# Side-chain swaps in a minibinder against a bacterial AMMECR1 domain-containing protein

The site on this bacterial AMMECR1 domain-containing protein posed a mixed chemical problem. Hydrophobic side chains from its helices, strands and loops lay among acidic and other polar groups, so an 85-residue minibinder had to cover greasy surface without stranding charges. All structures and binding changes were computed from modelled interfaces, and none was measured.

Target sequence: MRRERIDHAFCDTDELHRLVAPAFVTLTKNTQLRGCIGQLHPEQPLGELIARMACEAAFHDPRFPPLALEEAADIEVEISILTPLEPVGNSGEIHPGEDGLVVEGHGHKGLLLPQVAAKYRWDSSTFLAQTCHKAGLPKDAWKDPHVKIWKFQALVFSDNDFAEV

Starting binder: MVEKVKKVFPEFSDQDAIDFIIGEIVLIAAIKGLLKNIKLIYESIKKNGLDFEEVLEFYVQFLYKSFKEGLGDKREKFIKALKNQ

A model of the two together, with the target as the first chain:
Amino acid sequence: MRRERIDHAFCDTDELHRLVAPAFVTLTKNTQLRGCIGQLHPEQPLGELIARMACEAAFHDPRFPPLALEEAADIEVEISILTPLEPVGNSGEIHPGEDGLVVEGHGHKGLLLPQVAAKYRWDSSTFLAQTCHKAGLPKDAWKDPHVKIWKFQALVFSDNDFAEV
Amino acid sequence: MVEKVKKVFPEFSDQDAIDFIIGEIVLIAAIKGLLKNIKLIYESIKKNGLDFEEVLEFYVQFLYKSFKEGLGDKREKFIKALKNQ
């Protein structure tokens, strides 16, 4: 290691943001989704990933027009950094509000973040069904043994969490 | 939140997790501040042929690369606020 950690009260934040982890950037406007783009298997460092995903969410989310100059001041930013994906064997292993879901099968892939299930107070079966729908699969596709299901947790950062600092 | 950070990065000490949290808070605040003020920034540089997307992308990446020093003299205030959550 070219840098030594022994003389500092905390690590250099630049080095910490060179780590690799899955991340998503979510943009909202007037409490409504305005863009959300991320990568589950990134190869670039976390800091570079976050910066790129912010721009992708702003300009290249196909569900929304590119961000306009006039709306920029109304945008709220949220960063989600994900734990490693864990396989799910049955719906009882899912804790809505804590877990996010990934479903993949038949050439389709979809993801829902934990805060989505919490917002709508979904139970596990509803969360699975909605994640399948997000992936472009039938809502009951999670019962198909050829459909793979994973769970994860998200470390979520937003300006609302720290607005009064 | 320290515990959640260590779940993502199991090799982190508590201090590593605190530094990481501070870094993310600074990044969020910088991006939000940029978005609040982008009109002024864009007006001053649009004559150089850059469009809005190019300007925003440049400054987001610039802010990320520049936040290495963290909160500067506000570091202690942020640490106190995190501990009181």

Each mutant was made from, and compared with, the working design, the best obtained up to that point.

(1) Q15E replaced a glutamine in binder helix 2 that had no stable contact with the target. The swap was predicted to be neutral and was not kept. Glu15 found no partner either, which probably explained why its charge mattered little.

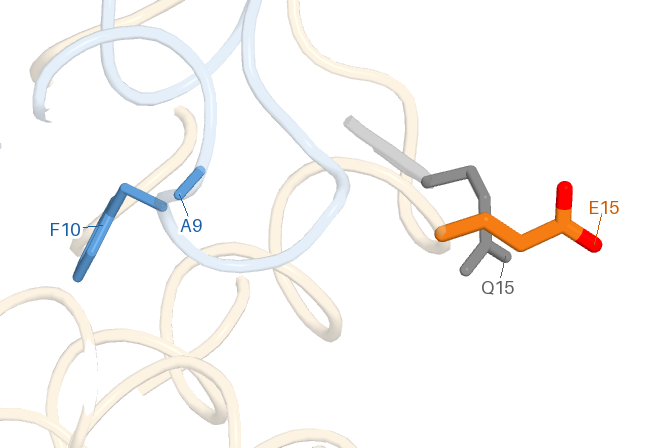
Q15E with target Ala9 and Phe10; in all close-ups the old side chain is gray, the new one orange and target residues blue. Throughout, dashed lines are the polar contacts of just the one model drawn; some don't hold up in repeat predictions, and the text doesn't count them.

(2) G23N added a side chain in helix 2, where glycine had only grazed target His17. A large predicted gain made this the working design. Asn23 hydrogen-bonded to target Asp14, and the binder repositioned, bringing its Leu27 against target Ile79. The amide probably helped by giving the carboxylate a donor that glycine could not supply.

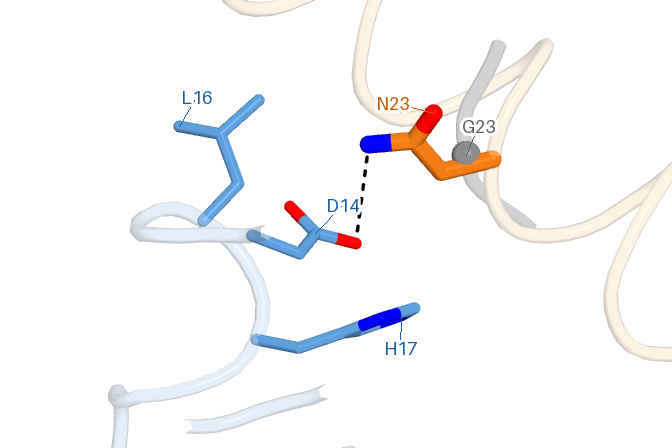
G23N with target Asp14, Leu16 and His17.

(3) K4F+F9L+L35E changed Lys4, marginally in contact with target Leu155; Phe9, which lay against target Leu19; and Leu35, which met target Leu67 and Ile75. The predicted loss was large, and the mutant was discarded. No reliable binding pose emerged. A carboxylate in the hydrophobic patch around position 35 was a plausible cause, but the swaps were not separated.

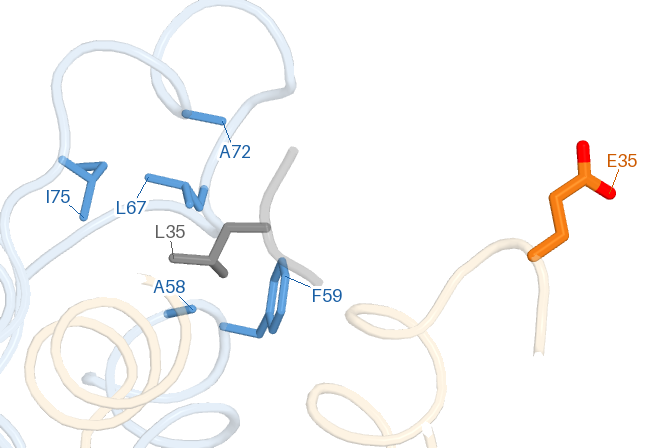
L35E, with the mutant superposed on the earlier pose, and target Ala58, Phe59, Leu67, Ala72 and Ile75.

(4) F9Y+E24I+F67Y altered Phe9, beside target Leu19; Glu24, which hydrogen-bonded to target His17 and touched Phe157; and Phe67, which had no regular partner. The combination was predicted to be beneficial and became the working design. In a shifted pose, Tyr9 retained target Leu19, Ile24 kept Phe157 but gave up His17, and Tyr67 reached Leu16. Removing a charge beside the aromatic ring may have helped, although no swap could be credited alone.

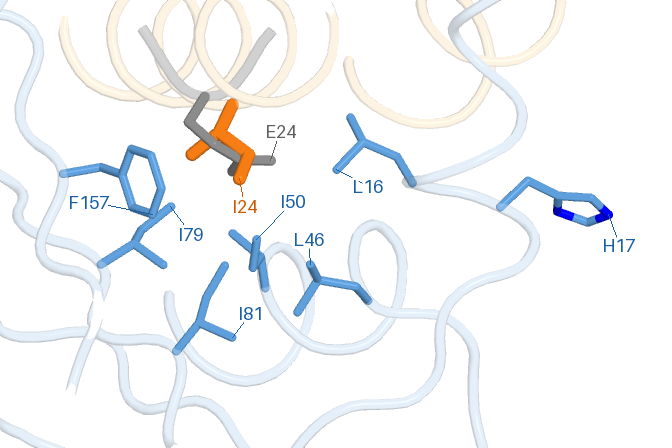
E24I with target Leu16, His17, Leu46, Ile50, Ile79, Ile81 and Phe157.

(5) S44Y enlarged a helix 2 serine that made no lasting target contact. It produced a predicted gain and was carried forward. Tyr44 also stayed clear of the target, so its own contacts did not explain the result. The effect may have been indirect: the pose moved, placing binder Phe20 and Leu27 against target Leu16, and binder Ile31 against target Ala54.

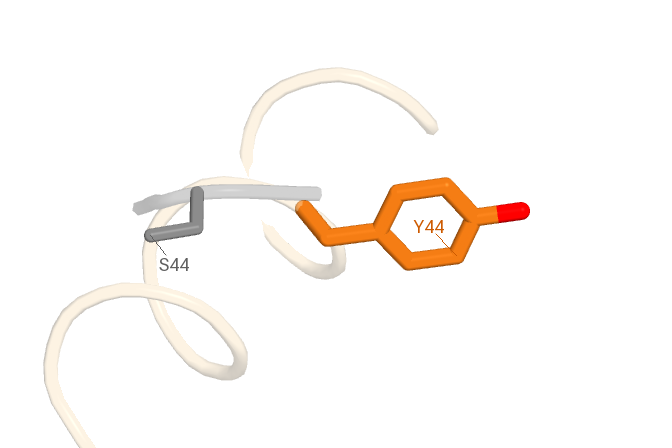
S44Y, with the old binder superposed on the new pose and no target residue near enough to draw.

(6) F52N removed a helix 3 ring that rested on target Phe59. Predicted binding was essentially unchanged, and the working design stood. Asn52 had no persistent contact, suggesting that this aromatic pairing was dispensable, perhaps because binder Ile38 and Leu56 also covered target Phe59.

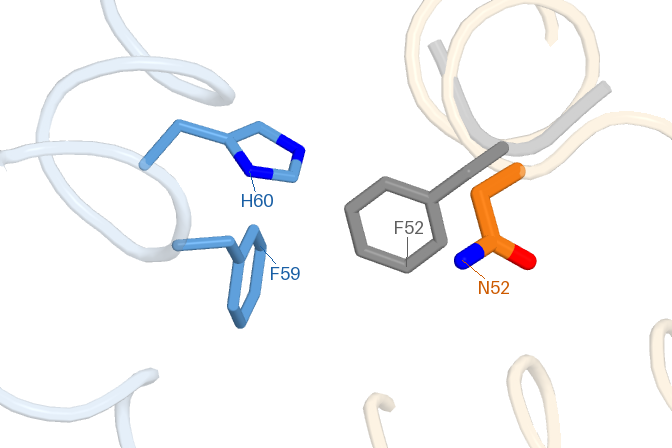
F52N with target Phe59 and His60.

(7) Y9F+I38L+F52N involved Tyr9, against target Leu19; Ile38, against target Phe59 and Leu69; and Phe52, also against Phe59. This mutant was predicted to be deleterious and was dropped. Phe9 and Leu38 kept the old partners, Leu38 added target Leu67, and Asn52 disengaged. Elsewhere, binder Leu27 left target Leu16. F52N alone had been neutral, which pointed to the other swaps or to their combination with it.

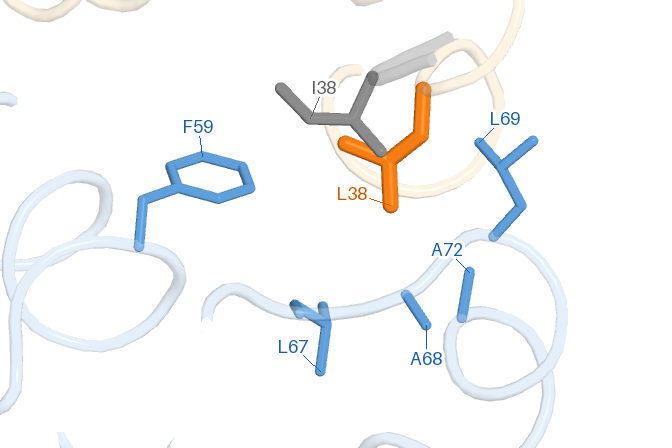
I38L with target Phe59, Leu67, Ala68, Leu69 and Ala72.

(8) I24M lengthened a side chain that touched target Leu16 and Phe157. The swap was predicted to be neutral, so isoleucine stayed. Met24 exchanged target Leu16 for Ile50, Ile79 and Ile81 while holding Phe157. The pocket apparently accepted either aliphatic shape, and wider contact brought no advantage.

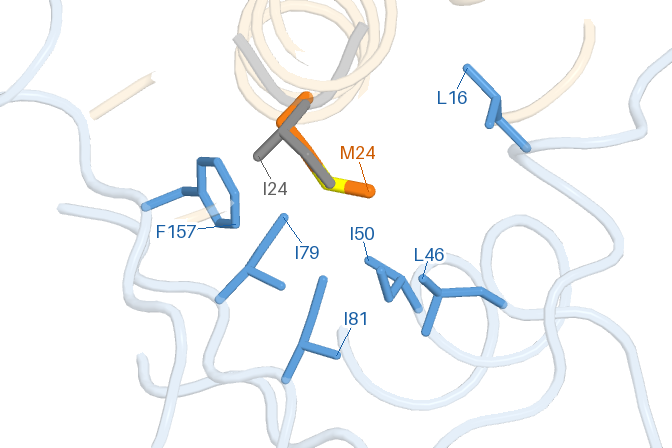
I24M with target Leu16, Leu46, Ile50, Ile79, Ile81 and Phe157.

(9) N23Y+I24F+I28M changed three helix 2 residues. Asn23 had engaged target Asp14 and Leu16, Ile24 had met Leu16 and Phe157, and Ile28 had spanned Val77, Ile79, Phe157, Ser158 and Asp159. A large predicted loss ruled the mutant out. Tyr23 lay against target His17 and Gly47 without the Asp14 hydrogen bond, Phe24 reached Leu46, Ile50 and Ile81, and Met28 lost Asp159. The added bulk may have forced the accompanying change in pose, though the individual contributions were unresolved.

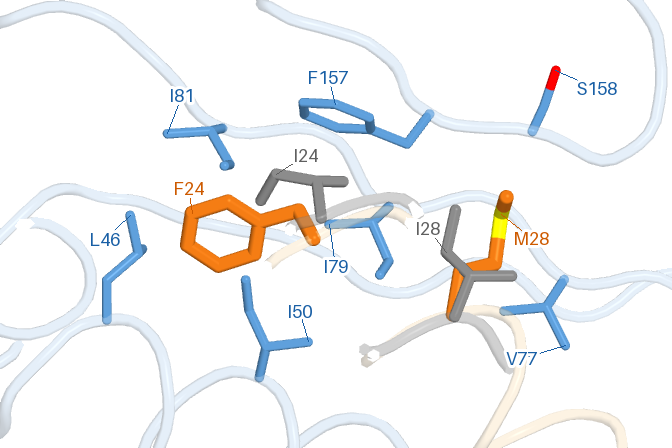
I28M and I24F with target Leu46, Ile50, Val77, Ile79, Ile81, Phe157 and Ser158.

(10) L35M replaced the leucine adjoining target Leu67 and Ile75. The outcome was a predicted loss, and leucine was retained. Met35 held only Ile75, and the binder moved, separating its Phe20 and Leu27 from target Leu16. Branched leucine probably fitted this patch better than a flexible, linear chain.

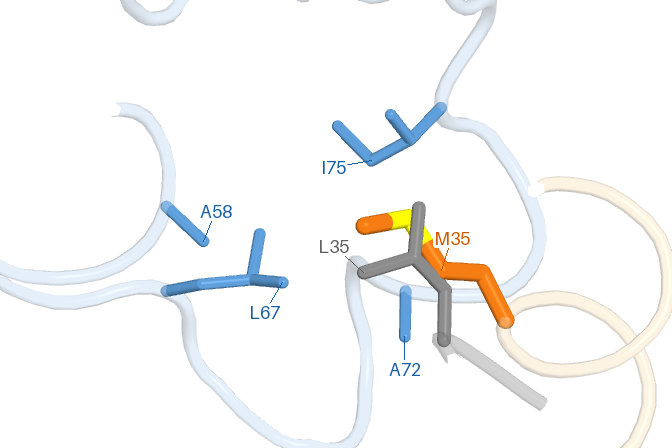
L35M with target Ala58, Leu67, Ala72 and Ile75.

(11) Y9F+D16E+F52N changed Tyr9 and Phe52, the partners of target Leu19 and Phe59 respectively, along with the unengaged Asp16. It was predicted to be strongly deleterious and was not adopted. Phe9 added target Ile81, Glu16 remained unengaged, and Asn52 only brushed His60. Binder Tyr64 lost its hydrogen bond to target Asp14, and binder Leu56 left target Phe59, either of which may have contributed. Mutant 7 had shared Y9F and F52N, but Y9F was never tested alone.

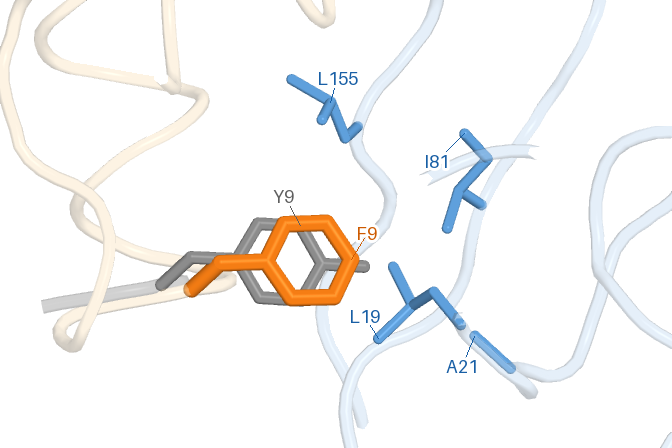
Y9F with target Leu19, Ala21, Ile81 and Leu155.

(12) F12H+Q61I+K68A replaced Phe12, against target Glu15; Gln61, in faint contact with target Glu48; and Lys68, salt-bridged to target Asp14. No net change in binding was predicted, and the working design remained. His12 scarcely reached Glu15 and Ala68 lost the salt bridge, while Ile61 met target His8 and Phe10. Either the bridge mattered little or the new packing offset its removal.

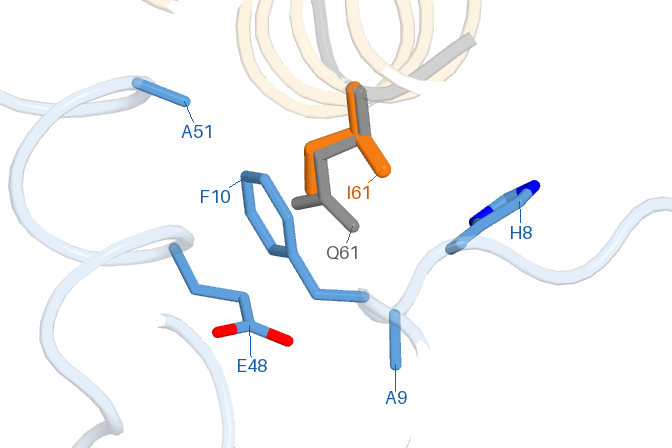
Q61I with target His8, Ala9, Phe10, Glu48 and Ala51.

(13) I24D put an acid in place of the isoleucine next to target Leu16 and Phe157. The swap caused a large predicted loss and was rejected. Asp24 kept only Phe157, the pose changed, and binder Asn23 no longer bonded to target Asp14. Burying a carboxylate among hydrophobic residues was the likely cost, consistent with the tolerance of methionine and the gain when Glu24 was replaced in mutant 4.

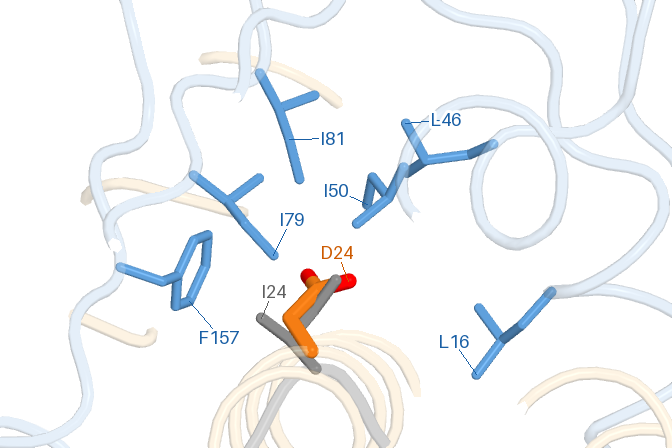
I24D with target Leu16, Leu46, Ile50, Ile79, Ile81 and Phe157.

(14) F20I+L35M+V60Q changed Phe20, nestled among target Glu15, Leu16, Leu19, Leu46 and Ile81; Leu35, beside target Leu67 and Ile75; and Val60, on target Ala51. The set was predicted to be strongly deleterious and was set aside. The model could not place the binder with confidence. L35M alone had cost less, so shrinking Phe20 or making position 60 polar probably added to the damage.

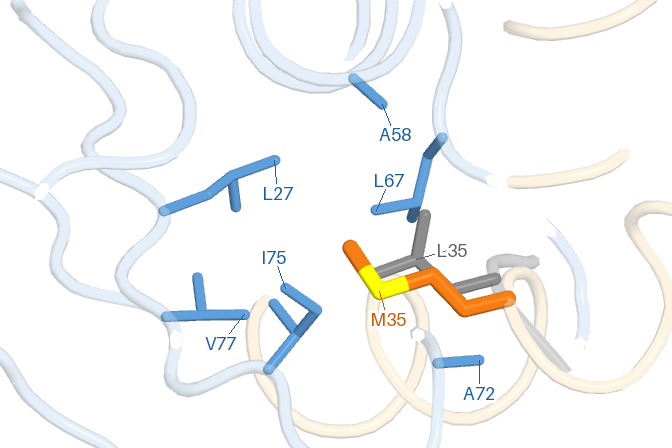
L35M with target Leu27, Ala58, Leu67, Ala72, Ile75 and Val77.

(15) I28P introduced proline where isoleucine covered target Val77, Ile79, Phe157, Ser158 and Asp159. A large predicted loss followed, and Ile28 was kept. Pro28 touched the same residues, so its partners did not account for the result. Proline lacks a backbone amide hydrogen and probably destabilized helix 2.

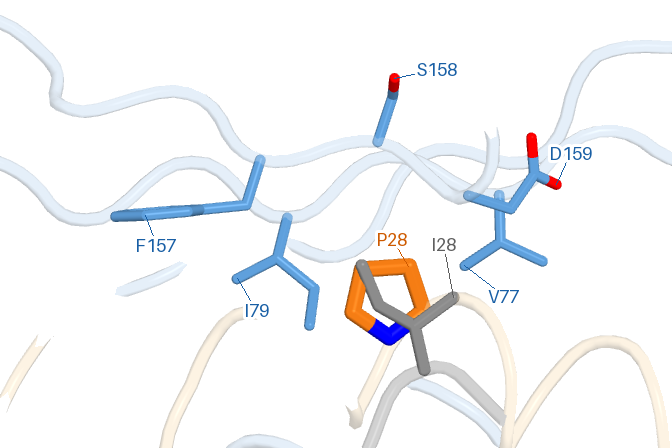
I28P with target Val77, Ile79, Phe157, Ser158 and Asp159.

(16) L82M altered a helix 4 leucine that only skimmed target Phe162. It was predicted to be deleterious and was not retained. Met82 made no consistent contact, but the binder shifted, its Leu35 leaving target Leu67 and its Tyr64 losing the bond to target Asp14. The effect appeared indirect, and its origin was unclear.

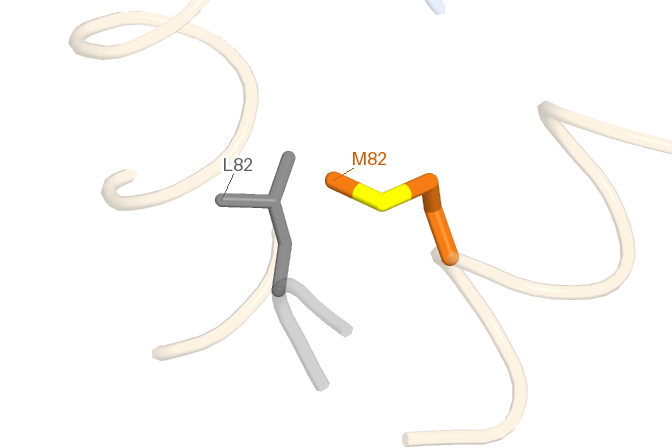
L82M, with the old binder superposed on the new pose and no target residue near enough to draw.

(17) Y64F removed the hydroxyl of a helix 3 tyrosine that hydrogen-bonded to target Asp14 and lay against Leu16. The predicted loss was large, and tyrosine stayed. In an altered pose, Phe64 met target Gly47 and Ala51 instead, and binder Phe20 left target Leu16. Because the residues differed only by the hydroxyl, its hydrogen bond probably helped to fix the binder's position.

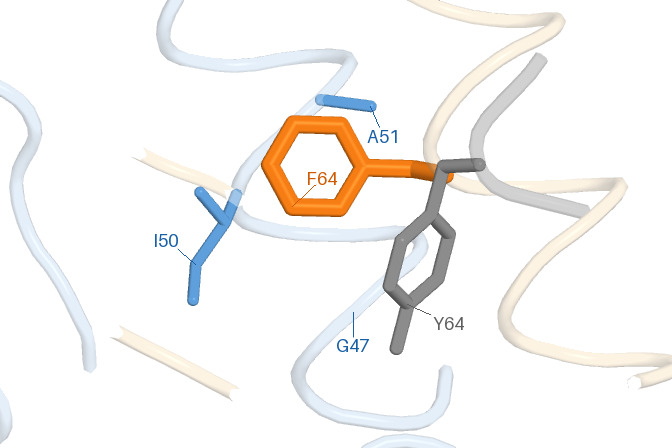
Y64F, with the old binder superposed on the new pose, and target Gly47, Ile50 and Ala51.

The best design overall was mutant 5, carrying F9Y+G23N+E24I+S44Y+F67Y. It had a confidently modelled interface and a large predicted gain over the start.

Final binder: MVEKVKKVYPEFSDQDAIDFIINIIVLIAAIKGLLKNIKLIYEYIKKNGLDFEEVLEFYVQFLYKSYKEGLGDKREKFIKALKNQ

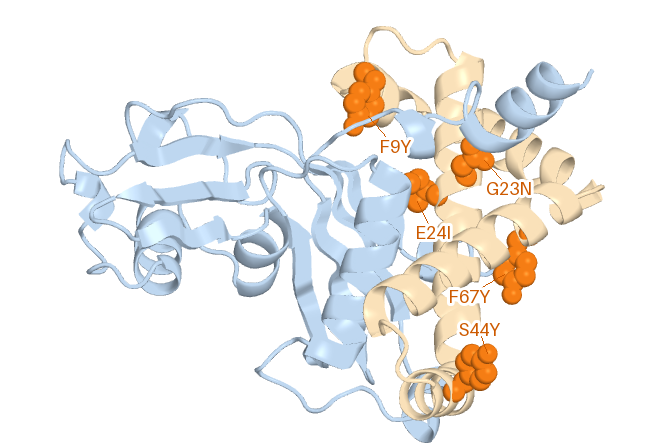
The final complex, with the target pale blue, the binder pale orange and side chains differing from the start as orange spheres.

The predictions favored an unbroken helix 2 presenting hydrophobic side chains to the target. Binder Phe20 lay among target Leu16, Leu19, Leu46 and Ile81, although it was never varied alone. Position 24 suited isoleucine or methionine against target Phe157, Ile28 covered target Val77 and Ile79, and position 35 preferred leucine beside target Leu67 and Ile75. The clearest polar preference was for neutral hydrogen-bond donors to target Asp14, supplied by binder Asn23 and Tyr64. Tyrosine was also favored at position 44, without a direct contact to explain it, whereas binder positions 15 and 52 tolerated the swaps tried there singly. The predictions argued against aspartate at 24, proline at 28, methionine at 35 or 82, added bulk at 23, 24 and 28 together, and removal of the Tyr64 hydroxyl.